# A minibinder for the molybdopterin synthase sulfur carrier subunit

The target was the molybdopterin synthase sulfur carrier subunit from Bacteroidota.

Target sequence: MIIKVLLFGVLAEKAGKEELKIENISSLDELNKHINDKYPSFKNIQFRFSVNRILISGNKKLKEGDEVAMLPPFAGG

Starting binder sequence: SQVERKVRLLKKFAQYLKQQQFPSKKEARRFERFLDVLGEIIKSPGEEDPDEEKISEKELESFFEAYLRQLQRRARRRRRRQQ

Predicted starting complex, target first:
Amino acid sequence: MIIKVLLFGVLAEKAGKEELKIENISSLDELNKHINDKYPSFKNIQFRFSVNRILISGNKKLKEGDEVAMLPPFAGG
Amino acid sequence: SQVERKVRLLKKFAQYLKQQQFPSKKEARRFERFLDVLGEIIKSPGEEDPDEEKISEKELESFFEAYLRQLQRRARRRRRRQQ
Repeated sequence: MIIKVLLFGVLAEKAGKEELKIENISSLDELNKHINDKYPSFKNIQFRFSVNRILISGNKKLKEGDEVAMLPPFAGG
Repeated sequence: SQVERKVRLLKKFAQYLKQQQFPSKKEARRFERFLDVLGEIIKSPGEEDPDEEKISEKELESFFEAYLRQLQRRARRRRRRQQ
């Protein structure tokens, strides 16, 4: 199972990428843990998730081909 | 009408940010993709699922402030490297 993760703002800058393809992740909670492990430079950055262009505030199950966006809200400095 | 107000706000911020001169074509494309995602989030009918929510005007402003700060930071870094 492959999902596409879109990176914007400072997240794209720190990753040096605009998009990630991530395998074998089945929920936003799992995705968040994977991202924190692989991209420790994101640690102090607040962001929101959207799934298939819908803003998500909790944990959502993911399926093959889902598009997740990491949307950095303002975090001051 | 809340959707219409948010769309007007998105257009206002997009116009302002385009006037800021992007440091590169890559960053201009990145901004256009960001606008596409936000525009679709604003226009989404909204799900009644408790995990799904509509973007607020305050959150929309925060996203644009973050983008503006990122663009300004990159522009300053490029100027320092050229000097």

All structures and outcomes described here were predicted by computation rather than measured.

## The binder's second and third helices

The first variant carried E40W and I41W in helix 2, which on this prediction would make binding far weaker. Binder E40 had rested against target R53, and binder I41 against target S50 and R53. With both replaced, the binder could not be placed reliably, perhaps because two indole rings demanded too much room. The starting design remained the parent sequence, the best so far and the basis for the next variant.

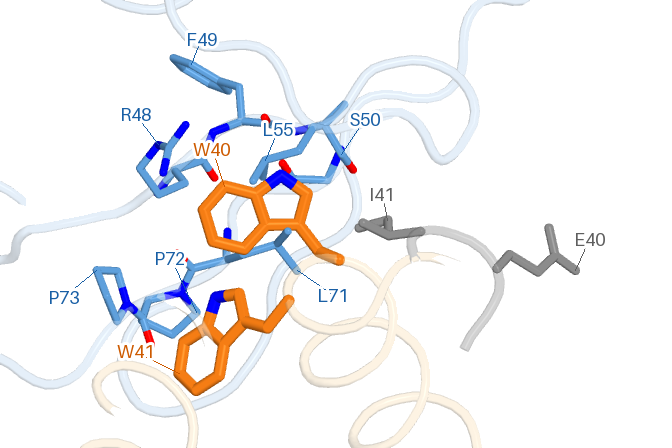
E40W and I41W laid onto the parent's pose near target S50, L55 and L71, with old side chains gray, new ones orange and target residues blue. In every panel, a dashed line is a polar contact in that particular model; the text counts only contacts that most of the models share.

With F63L and Q70L in helix 3, the predicted interface was about as good as that of the parent sequence, which was retained. Binder L63 touched target P73 in place of L71 and P72, while position 70 stayed against target G9. One nonpolar contact may have substituted for another.

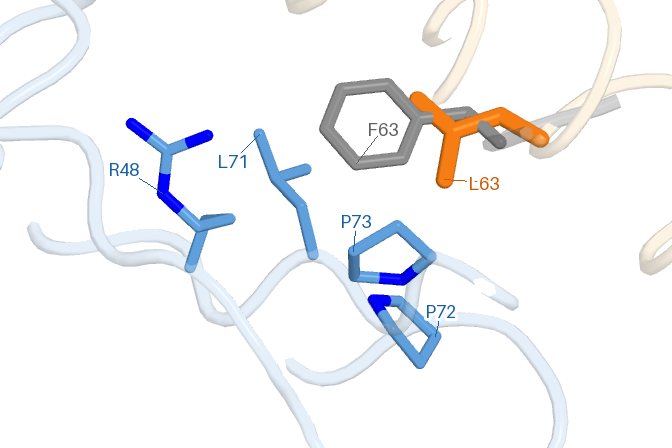
F63L beside target R48, L71, P72 and P73.

Following K26R in helix 2 and Q70H in helix 3, the binder was expected to hold the target more tightly. Binder R26 formed a salt bridge with target E18, where lysine had only packed. Binder H70 kept the contact with target G9 and also reached E13, and binder A66 met target F74. Either the charge pair or the ring's wider contact could have helped, and both mutations entered the parent sequence.

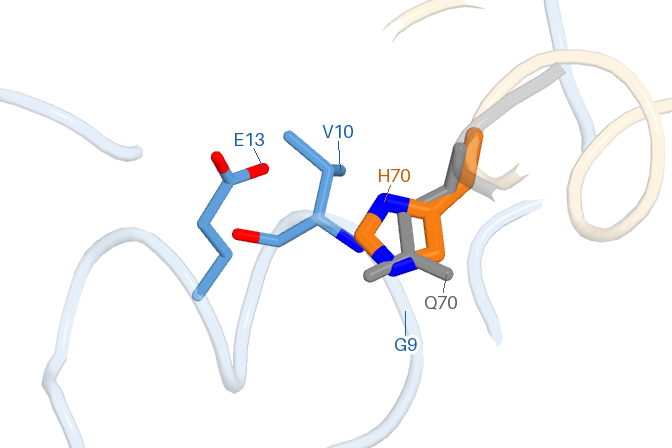
Q70H beside target G9, V10 and E13.

The variant with R33W, R74N and R77N behaved in the model as a compromised binder and was dropped. Binder W33 lay against target L6 and F8 but lacked arginine's salt bridge to target E19 and hydrogen bond to the E18 backbone. In helix 3, the short, neutral asparagines largely withdrew from target E13, breaking its salt bridge with binder R77. The added nonpolar contact apparently did not repay these losses.

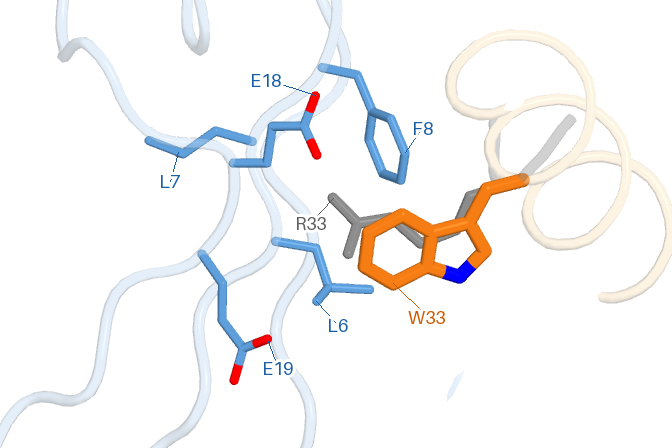
R33W near target L6, F8, E18 and E19.

Together, L10W, R33K and E65R were predicted to make binding stronger, and all three joined the parent sequence. Binder positions 10 and 65 had no consistent target contact before or after. Binder K33 stayed on target F8, but gave up the bonds to E18 and E19 and sat near the target's positive R53. Meanwhile binder R30 gained packing against target F8 and hydrogen bonds to the L7 and E18 backbones. The smaller lysine may have let R30 settle there, although no single mutation could be credited.

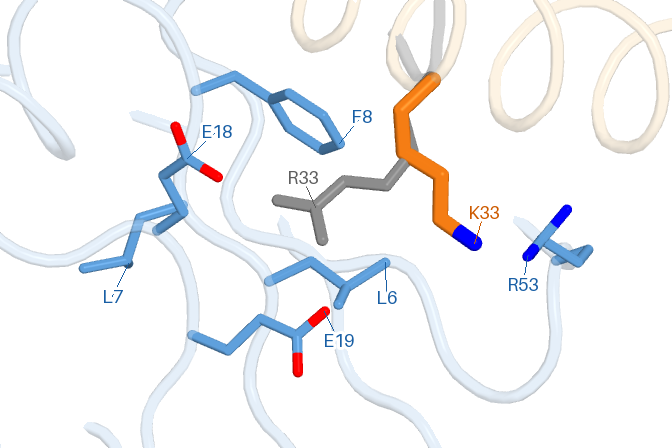
R33K among target F8, E18, E19 and R53.

## Helix 3 and the loop leading into it

For F63M and Y67Q, the computed interface was poorer than that of the parent sequence. Binder F63 had spanned target R48, L71, P72 and P73, whereas methionine reached only the first two. Binder position 67 merely grazed the target in either form. Aromatic faces suit proline rings, but the decline could also have reflected a role for Y67 within the binder.

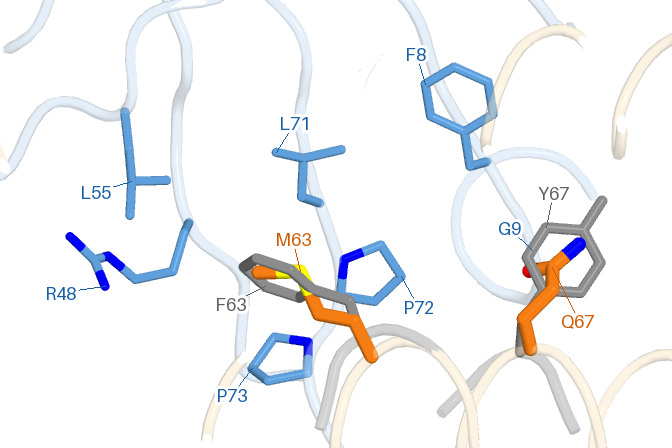
F63M and Y67Q with target G9, R48, L71, P72 and P73.

After L38F and E59Y, the binder was expected to bind far less tightly. Binder F38, in helix 2, made firmer contact with target L71 than leucine had. Binder Y59 traded the salt bridge with target R48 for contact with P73 and a hydrogen bond to the P72 backbone. Binder R30 also lost its hydrogen bonds to the target backbone, suggesting a disturbance that spread beyond the broken charge pair.

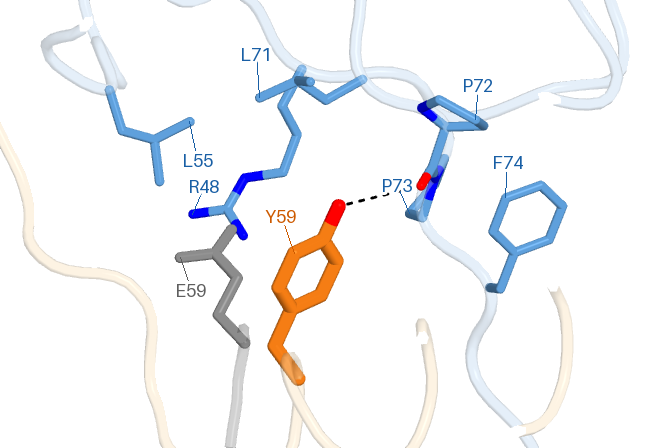
E59Y near target R48, P72 and P73.

The variant combining I41L, E53G and R65L was modelled as a weaker binder. Binder L41 left target S50 for I54 and L55 while still touching R53. In the binder's loop, G53 preserved the backbone hydrogen bond with target L55 but had no side chain to pair with target R48. Binder position 65 remained out of contact. The missing charge, a looser loop or the shifted packing could each have contributed.

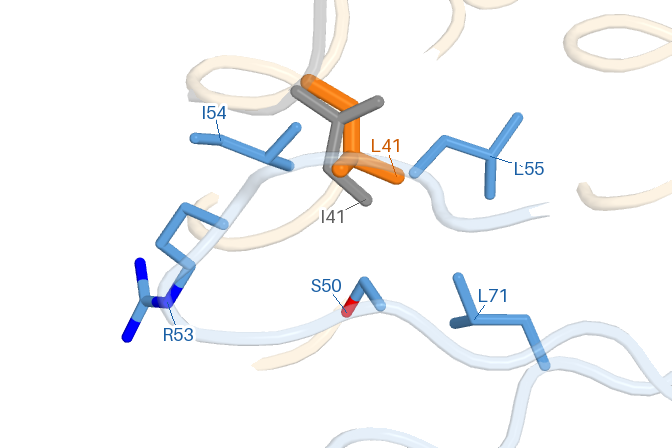
I41L beside target S50, R53, I54 and L55.

F63R with R65F would, by prediction, make binding much weaker. No dependable bound arrangement emerged, so the new contacts were unknown. Binder R65 had made no steady contact, while F63 had lain against target R48, L71, P72 and P73. An arginine there would plausibly bring positive charge onto a largely nonpolar patch, next to another arginine.

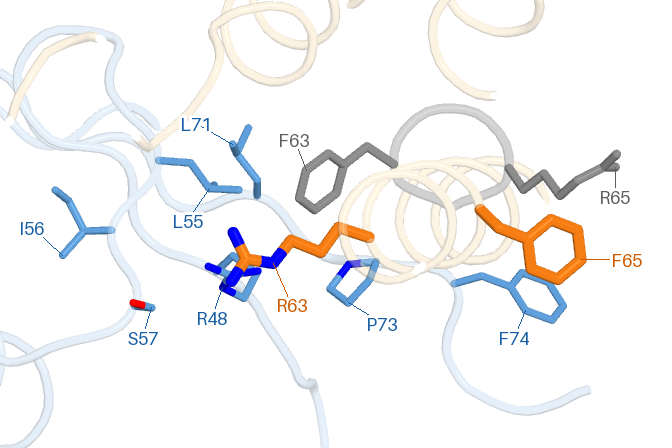
F63R and R65F laid onto the parent's pose near target R48, L55, L71 and P73.

With R26K and E52L, the modelled interface fell below that of the parent sequence. Back as lysine, binder position 26 only brushed target E18. In the loop, binder L52 packed against target I54 and I56 but could not keep glutamate's salt bridge to target K60. The extra hydrophobic contact seemed insufficient to offset the losses at these two charged sites.

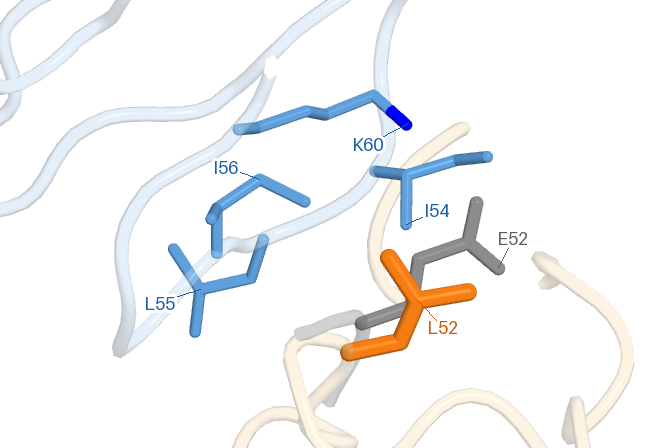
E52L beside target I54, I56 and K60.

## Helix 2 and the surface around target F8

Following R30M, V37I and R74K, the binder was predicted to grip the target less tightly. Binder M30 still lay against target F8 and E18, but could supply neither arginine's salt bridge to E18 nor its hydrogen bonds to the target backbone. Binder I37 kept valine's partners, and binder K74 scarcely reached target E13. The polar bonds of R30 were a likely loss to matter, though their effect was not isolated.

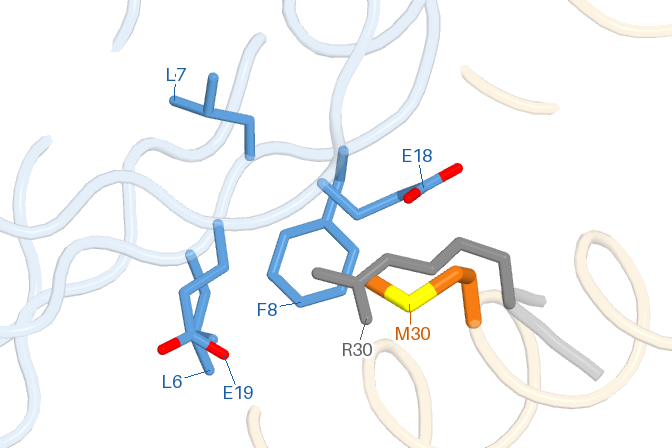
R30M near target L7, F8 and E18.

The variant bearing V37S and R74I behaved in the model as a severely compromised binder, with no reliable position on the target. Binder V37 had packed against target F8 and R53, and binder R74 against target E13. A small, polar serine would probably cover the phenyl ring poorly, while isoleucine offered the glutamate no complementary charge.

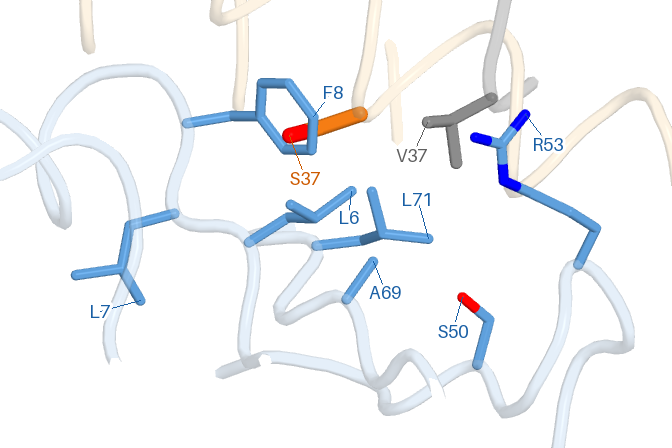
V37S laid onto the parent's pose near target F8, R53 and L71.

R30G, K33W and D49Y were together predicted to weaken binding. Glycine removed the bonds from binder R30 to target L7 and E18, and may also have destabilized the helix. Binder W33 covered target L6 and F8. In the loop, binder Y49 found no steady partner, and target K60 lost its salt bridges to both D49 and E52 of the binder. As before, tryptophan at position 33 did not appear to make up for lost polar bonds.

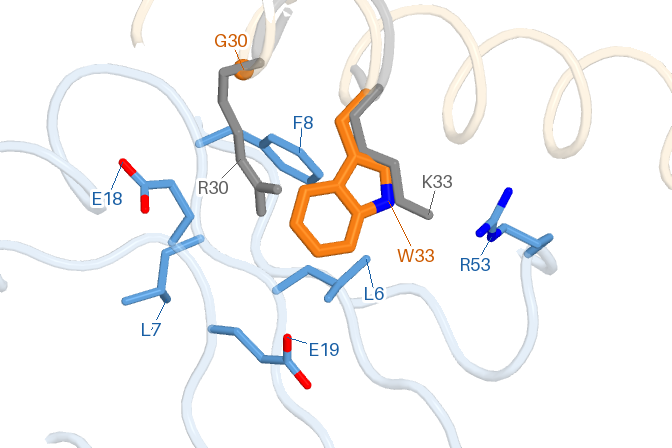
K33W and R30G with target L6, L7, F8 and E18.

## The patch around target L71 and P72

For E40A and F63M, the predicted interface was roughly equal to that of the parent sequence, and neither mutation was kept. Binder A40 still touched target R53, suggesting that the carboxylate was dispensable. Binder M63 met target R48, L71 and P72, and binder F34 also reached that proline. Methionine thus seemed tolerable, which cast some suspicion on Y67Q in the earlier pairing.

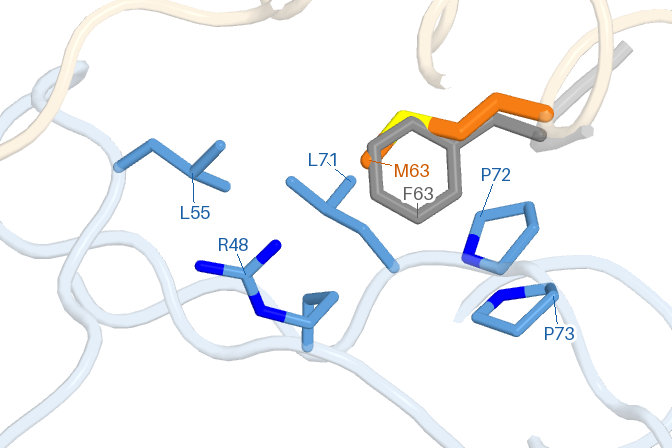
F63M beside target R48, L71, P72 and P73.

After F63W, H70W and R77N, the binder was expected to bind less tightly. Binder W63 retained target L71 and P73 and gained L55, but left R48 and P72. Binder W70 kept a hydrogen bond to target E13, whereas N77 gave up the salt bridge to it. The bulkier rings may have fitted less well, or the missing charge may have mattered, as R77N had accompanied a decline before.

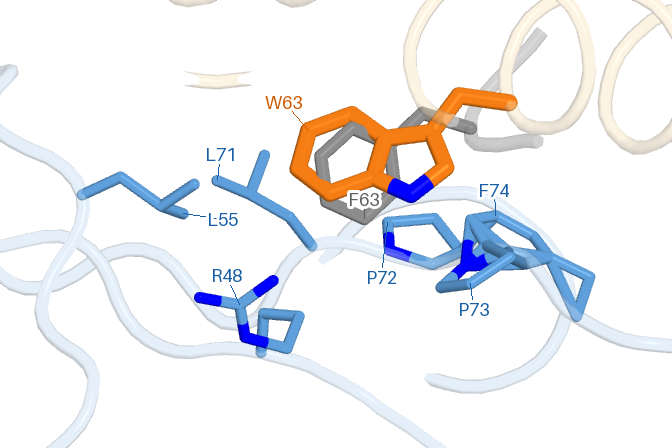
F63W among target R48, L55, L71 and P73.

## The target's stretch from S50 to K60

The variant with K33I, V37D and D51I was modelled as a far poorer binder and could not be placed with confidence. Binder K33 and V37 had both touched target F8, and burying an aspartate against that ring would probably be costly. Binder D51 had bonded to target S57 through its backbone, which isoleucine could do in principle, although its branched side chain might reshape the loop.

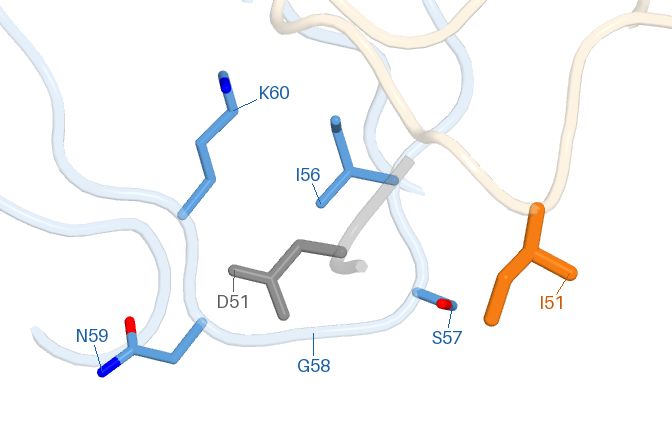
D51I laid onto the parent's pose near target S57, G58 and N59.

F34Y and I41T would, on this prediction, make binding far weaker. No trustworthy complex was obtained. In the parent sequence, binder F34 lay against target F8 and L71, and binder I41 against target S50 and R53. Each mutation introduced a hydroxyl at a packing position, where it may have shed water without finding a hydrogen-bond partner.

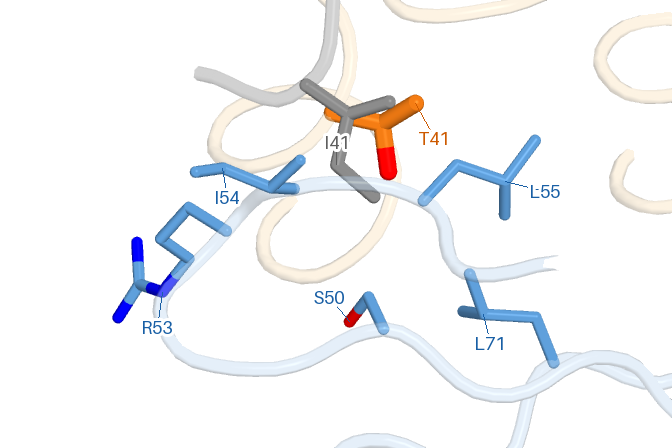
I41T laid onto the parent's pose near target S50, R53 and L55.

With I41V, D51Q and F63L, the computed interface was worse than that of the parent sequence. Binder Q51 kept the bonds to target S57 and added one to the N59 backbone, but binder D49 lost its salt bridge to target K60. Binder V41 no longer reached target S50, and binder L63 lost target R48 and P73. Shrinking two packing residues may have cost more than the new bond returned.

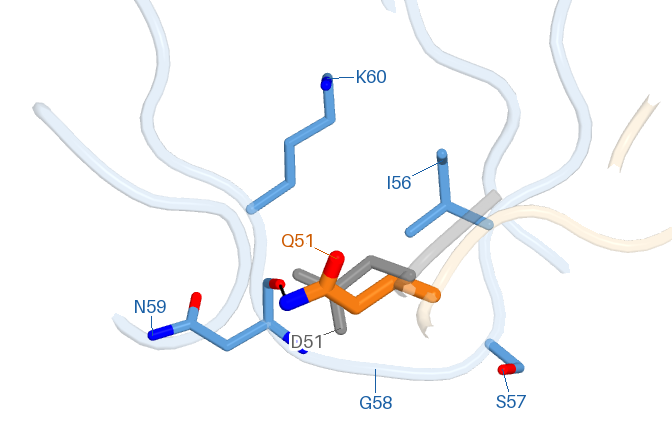
D51Q beside target S57, G58, N59 and K60.

## The whole interface

The best design carried L10W, K26R, R33K, E65R and Q70H. Its interface was predicted with confidence and ranked far above that of the starting design.

Final binder sequence: SQVERKVRLWKKFAQYLKQQQFPSKREARRFEKFLDVLGEIIKSPGEEDPDEEKISEKELESFFRAYLRHLQRRARRRRRRQQ

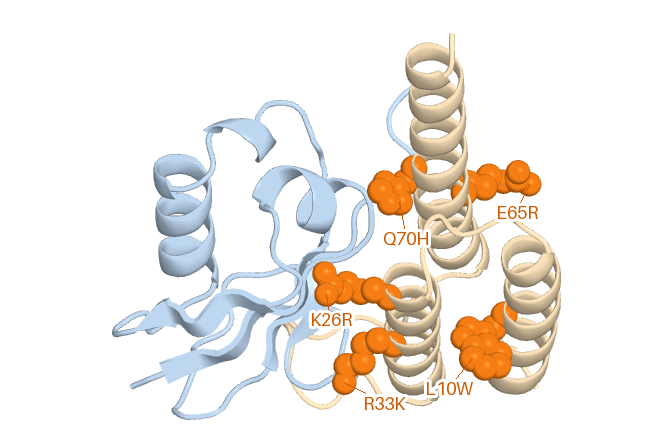
The final complex, with the target pale blue, the binder pale orange and the side chains that differ from the start as orange spheres.

Because mutations always came in groups, the preferences of single positions remained inferences. The predictions favored a nonpolar center of closely matched size: binder F34 and V37 on target F8, binder I41 against target S50 and R53, and binder F63 across target L71, P72 and P73. Leucine or methionine at binder position 63 was tolerated in some combinations, as was alanine at 40.

Around that center, they favored complementary polar groups. Binder R26 and R30 faced target E18, with R30 also bonding to the target backbone and K33 lying alongside it. Binder H70, R74 and R77 gathered at target E13. Acidic side chains met the target's bases, binder D49 and E52 at K60 and binder E53 and E59 at R48, while the loop backbone paired with target L55 and S57.

The predictions disfavored variants that put hydroxyls or charges in the nonpolar center, crowded binder positions 38, 40 and 41 with large rings, or gave up the surrounding salt bridges for extra hydrophobic contact.